The target was a nucleotidyltransferase domain-containing protein from Clostridia.

Target sequence: MSLNNLDLNDSQRKALYQLKKRINNKYSIVETLVFGSVARNEAEIGSDLDVLVLTNKGMSHKEKHEIYALVTEVNLEYNTNLSVLIVDKVGWESGLYSVLPIKDEIKRDGVRF

Starting antibody Fv, with heavy (HC) and light (LC) chains each numbered sequentially: VH: QVQLVQSGAEVKKPGASVKVSCKASGYTFTSYEIHWVRQAPGQGLEYMGWIRPYNGDTNYAQKFQGRVTMTRDTSISTVYMEVRRLRSDDTAVYYCATPEGDTDVWGQGTLVTVSS VL: DIVMTQSPSSLSASVGDRVTITCRASQNINNELHWYQHEPGKAPKLLIYAASLLAGGVTSRFSGSGSGTDFTLTISTLQPEDFATYYCLQGFSQIYTFGGGTKVDIK

Computed backbone of the complex, before any changes:
């Protein structure tokens, strides 16, 4: 499954690429995935474009805030509604998220990019 | 307007070092990686490595590991690329580039000639 | 190291022809493939990024397709200014690699 299989416009595809690049300039990323209604091809007009950002190491509140600021910048530049969930590799595999329903959803439906 | 301006051409002897500068303007310097690429006469493009201006992290292609050092000075929005122990086959045009926006911006190139 | 095999290494074509250039990665690189145009004496120019996204300021005669290991750059109607060498670049691994290039000569 690739982004080509999702119903995304050019602005959304550019926004996803730009977000990944800008985060990667500051932090080590393990993976980025689209999830939620867009990944299931069930999105409606105005739906968020949900993105998991999986990082190599845990992030402070300040570091996450910097990523949220990047998301805001990209959304303004490309007129998109990206929404991010930021989780480190340990938290995803064996921490809090390892037992939450959202992990099962993303494993089932998530689209890497 | 986004620009990358590189230092001027250099002529070096084998065994010497060269340090090329790349000054960025027109965008937030710490927001994007700076990549270095070279092209020897009659050859294709060759990727050398990258630097993250935000924190100074670098990574070099295996061929250049141990001979190339990249640094940055955020106070003047400038990156530097140094090649040590120059050989005649290091003669090339060296480019810096940054992927700003939905395109990228390249420096004008710096010719480094290595000859005895 | 991810090896990028680009073909053909050169071609000759007439103005108005449809030109297709391919690039094959030695492993899956998702959509992290970029296409560049390079003229001697100038810096390389980004044409297509992330396999299929047209770079800003680039004519829509250029298009890209593919994912995984096999990628294609297409010039729909070759123009005199398209005489150049074209390179693919993978941006998937920590260290990027260029393909060997395709020289397009206009006849």
């Amino acid at each position: 499954m690739s982004l080509n299989n999702l119903d995304l416009n050019d602005s959304q595809r550019k926004a996803l690429y730009q977000l990944k690049k800008r985060i990667n300039n500051k932090y080590s990323i393990v993976e980025t995935l689209v999830f939620g209604s867009v990944a299931r091809n069930e999105a409606e007009i105005g739906s968020d474009l949900d993105v998991l950002v999986l990082t190599n190491k845990g992030m402070s509140h300040k570091e996450k805030h910097e990523i949220y600021a990047l998301v805001t910048e990209v959304n303004l530049e490309y007129n998109t509604n990206l929404s991010v969930l930021i989780v480190d590799k340990v938290g995803w595999e064996s921490g809090l998220y390892s037992v939450l329903p959202i992990k099962d959803e993303i494993k089932r439906d998530g689209v890497r990019f | 307007q986004v620009q990358l301006v590189q230092s001027g051409a250099e002529v070096k002897k084998p065994g010497a070092s060269v340090k090329v500068s790349c000054k960025a303007s027109g965008y937030t310097f710490t927001s994007y990686e700076i990549h270095w690429v070279r092209q020897a006469p009659g050859q294709g493009l060759e990727y050398m490595g990258w630097i993250r201006p935000y924190n100074g992290d670098t990574n070099y292609a295996q061929k250049f590991q141990g001979r190339v050092t990249m640094t940055r000075d955020t106070s003047i929005s400038t990156v530097y690329m140094e090649v040590r122990r120059l050989r005649s086959d290091d003669t090339a045009v060296y480019y810096c580039a940054t992927p700003e926006g939905d395109t990228d911006v390249w420096g004008q190139g710096t010719l480094v000639t290595v000859s005895s | 190291d991810i090896v990028m095999t680009q073909s053909p290494s050169s071609l000759s074509a007439s103005v108005g022809d449809r030109v297709t250039i391919t690039c094959r990665a030695s492993q899956n690189i998702n959509n992290e493939l970029h296409w560049y145009q390079h003229e001697p004496g100038k810096a390389p120019k980004l044409l297509i990024y992330a396999a299929s996204l047209l770079a800003g300021g680039v004519t829509s005669r250029f298009s890209g397709s593919g994912s995984g290991t096999d990628f294609t750059l297409t010039i729909s109607t070759l123009q005199p200014e398209d005489f150049a060498t074209y390179y693919c670049l993978q941006g998937f691994s920590q260290i990027y690699t260029f393909g060997g290039g395709t020289k397009v000569d206009i006849k």

All structures and binding effects described here were inferred by computation, not observed in experiments.

## Variant 1: HC Pro99 to Val

Changing HC Pro99 to Val, in CDR-H3, reduced predicted binding, and the starting design remained the incumbent. Neither antibody could be placed reliably on the target, so no contacts were available to explain the difference.

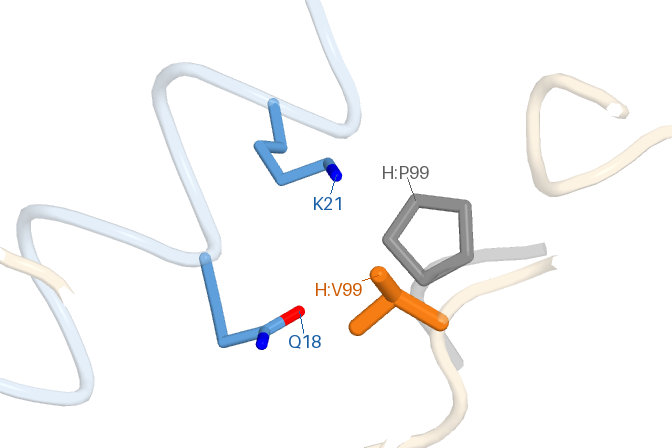
HC Pro99 to Val beside target Gln18 and Lys21, with the old side chain in gray, the new one in orange and target residues in blue. Dashes in these pictures mark polar contacts in a single prediction; a bond that most other predictions lack is treated as absent in the text.

## Variant 2: HC Pro99 to Ser, LC Leu53 to Phe

Combining HC Pro99 to Ser with LC Leu53 to Phe, in CDR-L2, greatly improved predicted binding, and both substitutions were carried forward. A defined binding mode emerged, with HC Ser99 against target Lys21 and LC Phe53 against target Arg13 and Lys14. A broad aromatic ring may cover the long aliphatic stems of these basic residues better than leucine can, although neither substitution was tested alone.

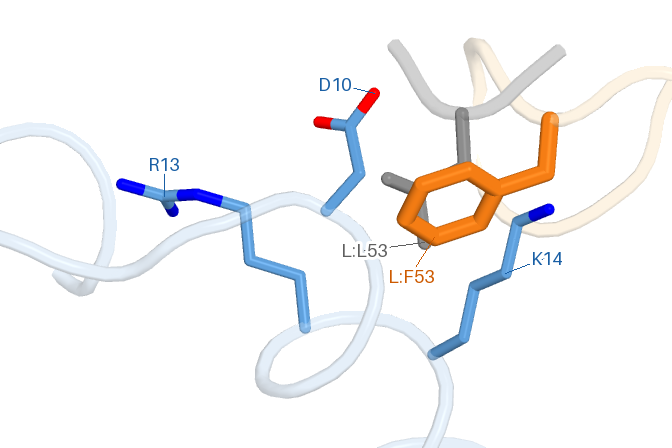
LC Leu53 to Phe, with target Asp10, Arg13 and Lys14.

## Variant 3: HC Tyr32 to Glu

The CDR-H1 substitution HC Tyr32 to Glu scored far below the incumbent. The tyrosine had only grazed target Asn25, yet with glutamate the binding mode became uncertain. So light a contact hardly explained the loss; the ring may have supported its own loop, or the site may have accommodated a charge poorly.

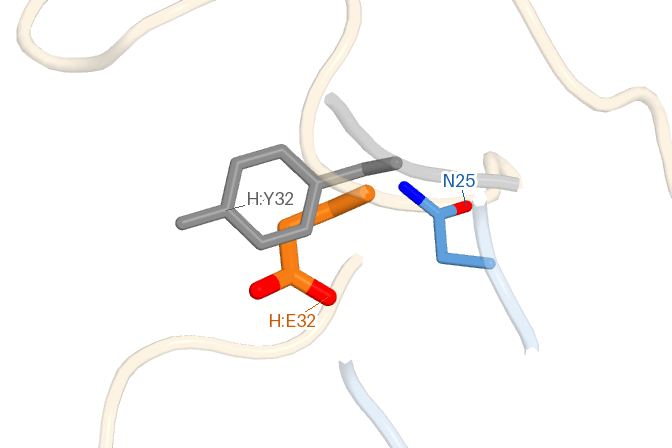
HC Tyr32 to Glu, with target Asn25.

## Variant 4: HC Ser31 to Thr, HC Tyr54 to Val

HC Ser31 to Thr in CDR-H1, together with HC Tyr54 to Val in CDR-H2, was predicted to be severely damaging. The serine's backbone had hydrogen-bonded to target Asn25, and the tyrosine had rested against target Lys26 and Tyr27. The variant had no dependable placement. Valine may have been too short to replace the ring, but the added methyl group of threonine could also have contributed.

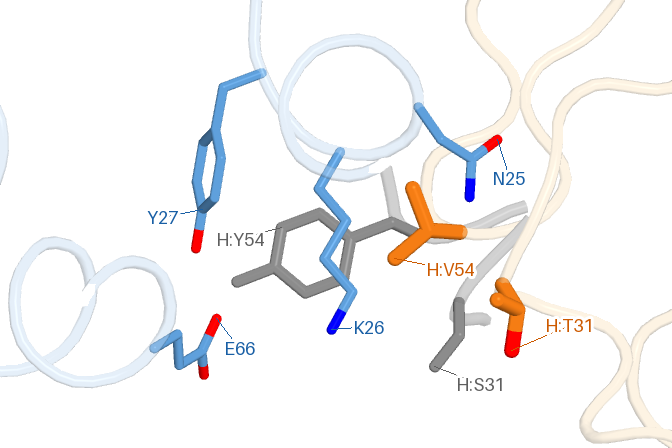
HC Ser31 to Thr and HC Tyr54 to Val, with target Asn25, Lys26, Tyr27 and Glu66.

## Variant 5: HC Glu100 to Pro

With HC Glu100 changed to Pro in CDR-H3, computed binding went down. Neither residue made lasting contact with the target, but other interactions shifted. The backbone of HC Ser99 gained a hydrogen bond to target Lys21, while HC Arg52 lost one to target Asn24 and HC Tyr54 lost contact with target Tyr27. Proline restricts the backbone and may have altered how the loops sat.

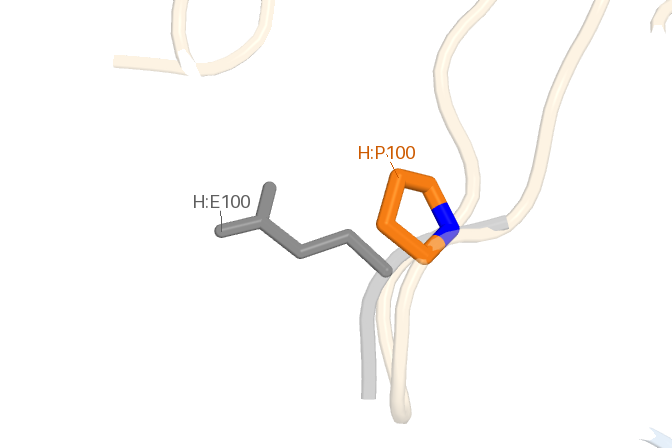
HC Glu100 to Pro, with no target residue near enough to draw.

## Variant 6: HC Thr103 to Leu

HC Thr103 to Leu, also in CDR-H3, ranked far worse than the incumbent. The threonine had not consistently engaged the target, so direct contacts did not explain why the modelled complex became ill defined. A larger, nonpolar side chain may have disturbed the shape of the loop.

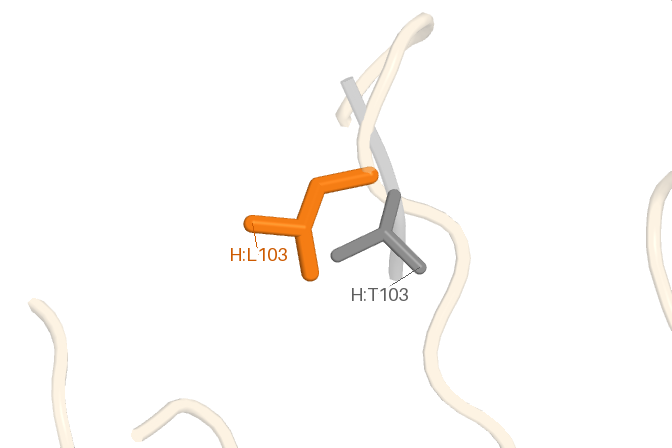
HC Thr103 to Leu, with no target residue within drawing range.

## Variant 7: HC Tyr32 to Glu, LC Glu32 to Asp

Pairing HC Tyr32 to Glu with LC Glu32 to Asp, in CDR-L1, sharply reduced predicted binding. In the incumbent, HC Tyr32 brushed target Asn25 and LC Glu32 formed a salt bridge with target Lys20; the variant gave no reliable complex. The HC substitution had already caused a large drop alone, so this result said little about shortening the LC acid.

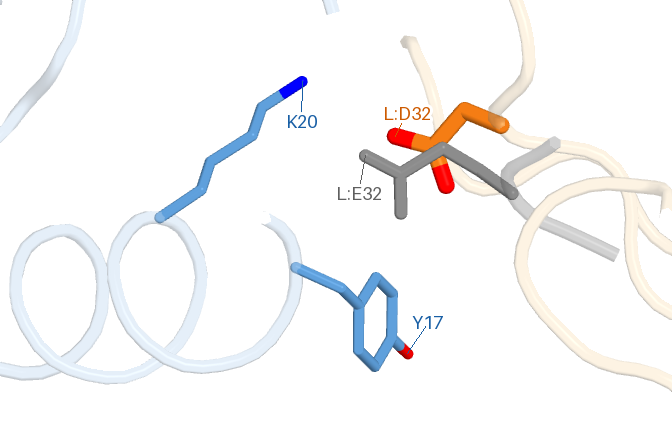
LC Glu32 to Asp, with target Tyr17 and Lys20.

## Variant 8: HC Tyr32 to Asn, LC Phe53 to Ala

HC Tyr32 to Asn with LC Phe53 to Ala scored far below the incumbent. Gone were the ring that skimmed target Asn25 and the ring that lay against target Arg13 and Lys14, and the antibody's placement became uncertain. Alanine offers little surface to such long side chains, but removal of the HC tyrosine was also a plausible cause.

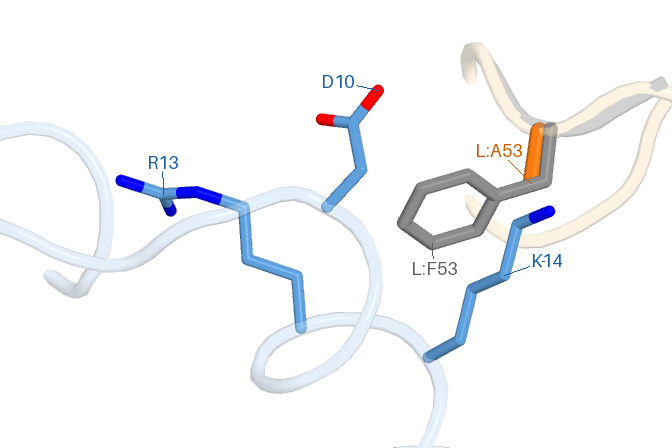
LC Phe53 to Ala, overlaid on the earlier design's pose, with target Asp10, Arg13 and Lys14.

## Variant 9: HC Glu33 to Met

HC Glu33 to Met, in CDR-H1, was predicted to be highly advantageous, and the variant became the incumbent. The glutamate had hydrogen-bonded to target Asn24 and, through its backbone, to target Asn25, against which it also rested. Methionine kept only the close contact with Asn25, and HC Arg52 lost a hydrogen bond to target Ser28.

The contacts alone therefore did not explain the gain. One inference is that stripping water from a carboxylate beside neutral amides cost more than its hydrogen bonds repaid, whereas flexible, uncharged methionine filled the space without that penalty.

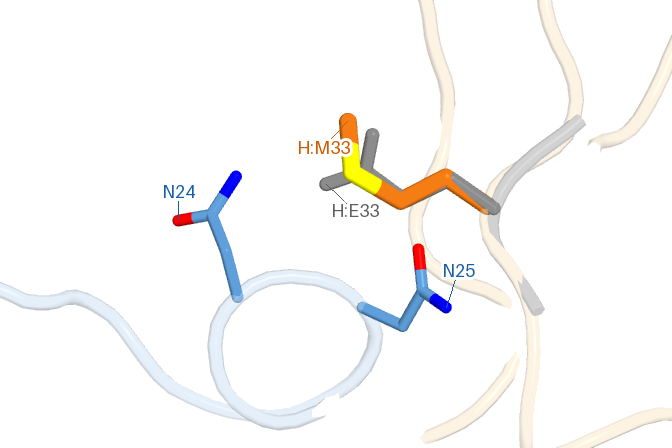
HC Glu33 to Met, with target Asn24 and Asn25.

## Variant 10: HC Ser99 to Gln, LC Glu32 to Tyr

HC Ser99 to Gln with LC Glu32 to Tyr left predicted binding essentially unchanged, and neither was kept. Glutamine still lay against target Lys21, added a hydrogen bond to it from its backbone, and hydrogen-bonded to target Tyr17. The new tyrosine exchanged the salt bridge with target Lys20 for a hydrogen bond and nestled against target Tyr17, Lys20 and Phe113. Elsewhere, HC Tyr54 gained a hydrogen bond to target Glu66, and LC Ser67 lost one to target Asn4. The gains may simply have offset the losses.

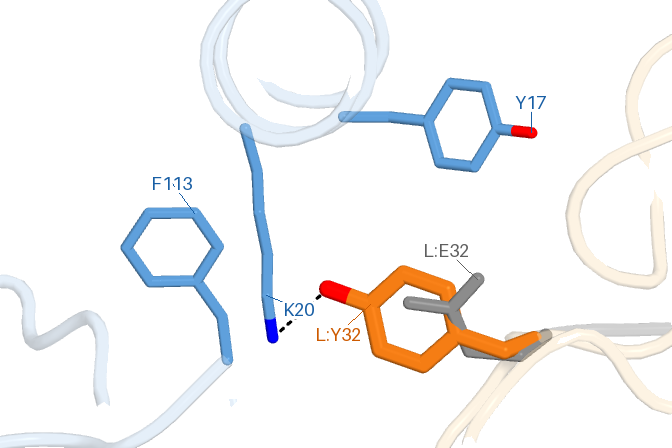
LC Glu32 to Tyr, with target Tyr17, Lys20 and Phe113.

## Variant 11: HC Met33 to Tyr, HC Tyr54 to Thr

When HC Met33 to Tyr was joined by HC Tyr54 to Thr, computed binding fell steeply. The methionine had leaned on target Asn25 and the original tyrosine on target Lys26 and Tyr27, but no clear binding mode remained. Crowding by a rigid ring at HC position 33, lost reach at HC position 54, or both could have been responsible.

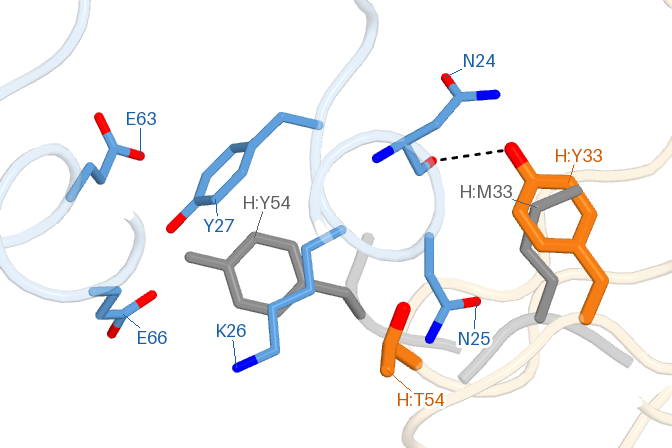
HC Met33 to Tyr and HC Tyr54 to Thr, with target Asn24, Asn25, Lys26, Tyr27, Glu63 and Glu66.

## Variant 12: HC Arg52 to Asp

HC Arg52 to Asp, in CDR-H2, was predicted to be very damaging. The arginine had hydrogen-bonded to the target backbone at Asn24 and Tyr27 and to the Asn24 side chain, while lying along target Asn25 and Lys26. With aspartate, the complex could not be modelled with confidence. A short carboxylate cannot donate hydrogen bonds as arginine does, which probably left this end of the target helix without an anchor.

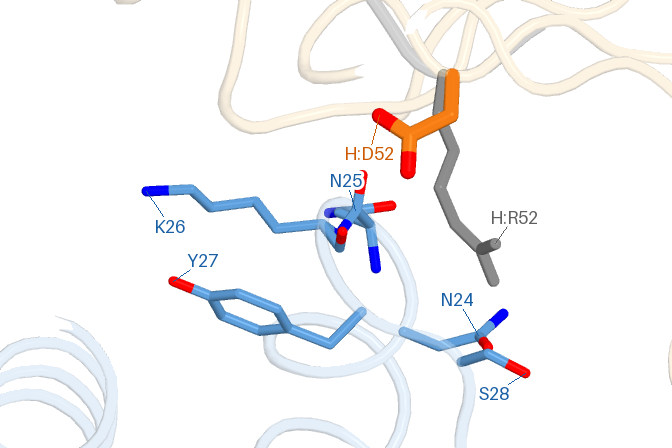
HC Arg52 to Asp, overlaid on the earlier design's pose, with target Asn24 through Ser28.

## Variant 13: HC Ser99 to Pro, LC Glu32 to Asp

HC Ser99 to Pro with LC Glu32 to Asp was predicted to be tolerated, and the incumbent stayed. Proline gave up serine's contact with target Lys21 and only brushed target Asn25, against which HC Tyr32 now settled. The LC salt bridge moved from target Lys20 to Lys21. Tolerance of the original proline hinted that LC Phe53 had mattered more in variant 2, though the accompanying differences prevented a firm conclusion.

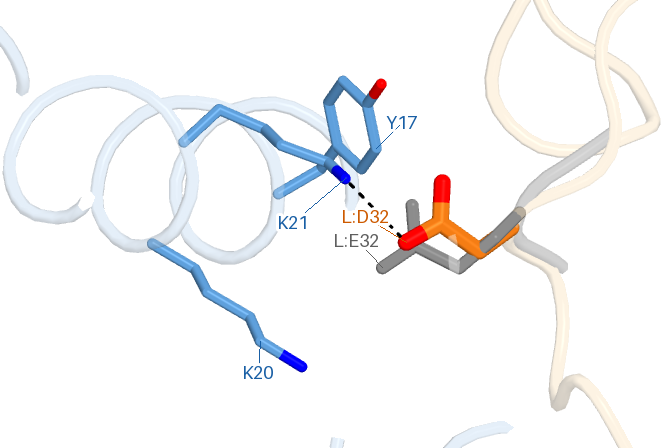
LC Glu32 to Asp, with target Tyr17, Lys20 and Lys21.

## Variant 14: LC Ala55 to Gly

LC Ala55 to Gly, in CDR-L2, ranked about level with the incumbent and was not retained. Neither residue engaged the target persistently, consistent with a methyl group that contributed little to recognition.

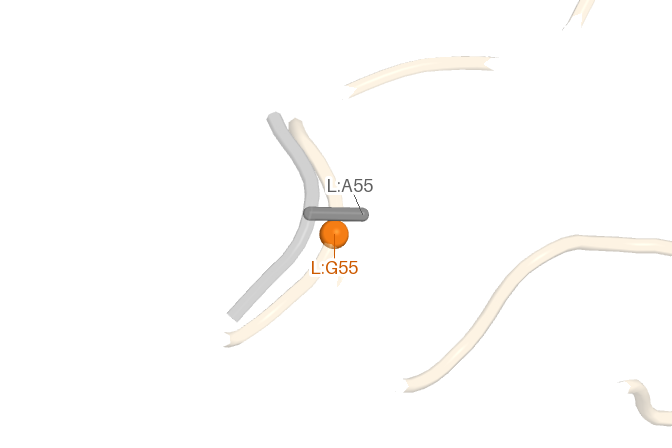
LC Ala55 to Gly, with no target residue close enough to show.

## Variant 15: LC Ala50 to Val

After the CDR-L2 substitution LC Ala50 to Val, predicted binding was about the same, so alanine stayed. Both side chains sat against target Tyr17. LC Asn31 gained a hydrogen bond to target Asn4, while HC Arg52 lost its bond to the backbone of target Tyr27. The site apparently had room for extra bulk without rewarding it.

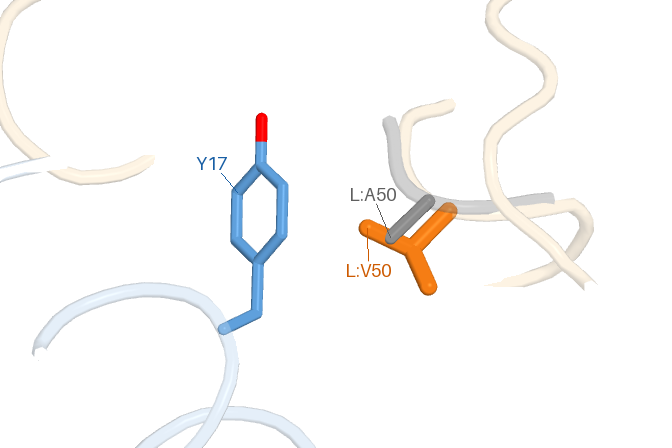
LC Ala50 to Val, with target Tyr17.

## Variant 16: HC Tyr54 to Trp

HC Tyr54 to Trp was predicted to be tolerated but did not displace the incumbent. The indole kept the contact with target Lys26 and traded target Tyr27 for Glu66. HC Met33 now also met target Asn24, and HC Arg52 settled against target Tyr27 and hydrogen-bonded to Ser28. Either large ring seemed able to cover the lysine side chain.

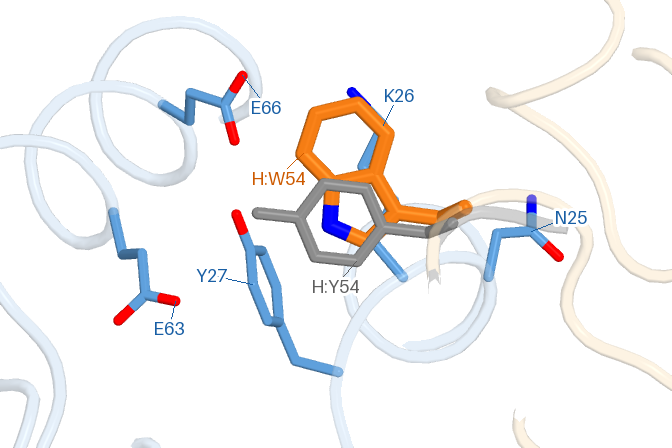
HC Tyr54 to Trp, with target Asn25, Lys26, Tyr27, Glu63 and Glu66.

## Variant 17: HC Arg52 to Ala, HC Tyr54 to Phe

HC Arg52 to Ala with HC Tyr54 to Phe ranked far worse than the incumbent. Alanine removed the group that had hydrogen-bonded to target Asn24 and Tyr27, phenylalanine removed the hydroxyl from the ring beside target Lys26 and Tyr27, and no trustworthy placement remained. Given variant 12, loss of the arginine was the likelier cause, but the effects were not separated.

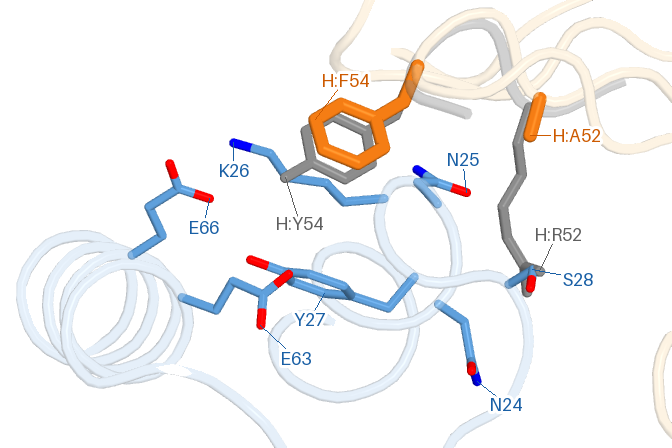
HC Arg52 to Ala and HC Tyr54 to Phe, with target Asn24 through Ser28, Glu63 and Glu66.

## The final design

Variant 9 was the best design overall and ranked far better than the start in predicted binding. It carried HC Glu33 to Met, HC Pro99 to Ser and LC Leu53 to Phe, and its interface was modelled with confidence.

Final sequence: VH: QVQLVQSGAEVKKPGASVKVSCKASGYTFTSYMIHWVRQAPGQGLEYMGWIRPYNGDTNYAQKFQGRVTMTRDTSISTVYMEVRRLRSDDTAVYYCATSEGDTDVWGQGTLVTVSS VL: DIVMTQSPSSLSASVGDRVTITCRASQNINNELHWYQHEPGKAPKLLIYAASFLAGGVTSRFSGSGSGTDFTLTISTLQPEDFATYYCLQGFSQIYTFGGGTKVDIK

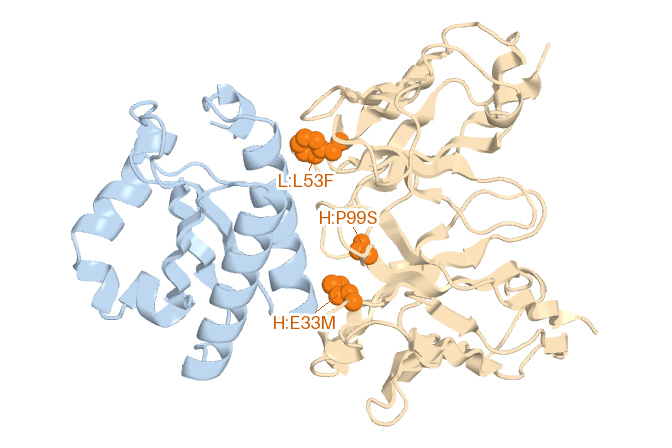
The whole final complex, with the target in pale blue, the binder in pale orange and side chains that differ from the start as orange spheres.

## What the predictions favored

Where the target helix gave way to a loop, from Asn24 to Tyr27, the predictions favored a long hydrogen-bond donor, HC Arg52, and a flexible, uncharged neighbor for target Asn25, HC Met33. A large aromatic residue at HC position 54, tyrosine or tryptophan, covered target Lys26. Earlier along the helix, the backbone of HC Gly101 hydrogen-bonded to target Gln18, and HC Ser99 met target Lys21. Glutamine or proline could replace that serine in paired substitutions, whereas valine scored below proline in the starting design.

In the other chain, the favored design laid an aromatic ring, LC Phe53, across target Asp10, Arg13 and Lys14. LC His34, Tyr49 and Ala50 gathered around target Tyr17, with room for valine in place of the alanine, and the framework residue LC Ser67 hydrogen-bonded to target Asn4. LC Glu32 paired with target Lys20, although aspartate and tyrosine, each still engaging a target lysine, were tolerated in combinations.

The predictions argued against an acid at HC position 32, 33 or 52. Less certainly, because those changes came in pairs, they argued against small replacements for the rings at HC position 54 and LC position 53. They also disfavored proline at HC position 100 and leucine at HC position 103, where CDR-H3 was sensitive to substitution even without lasting target contact.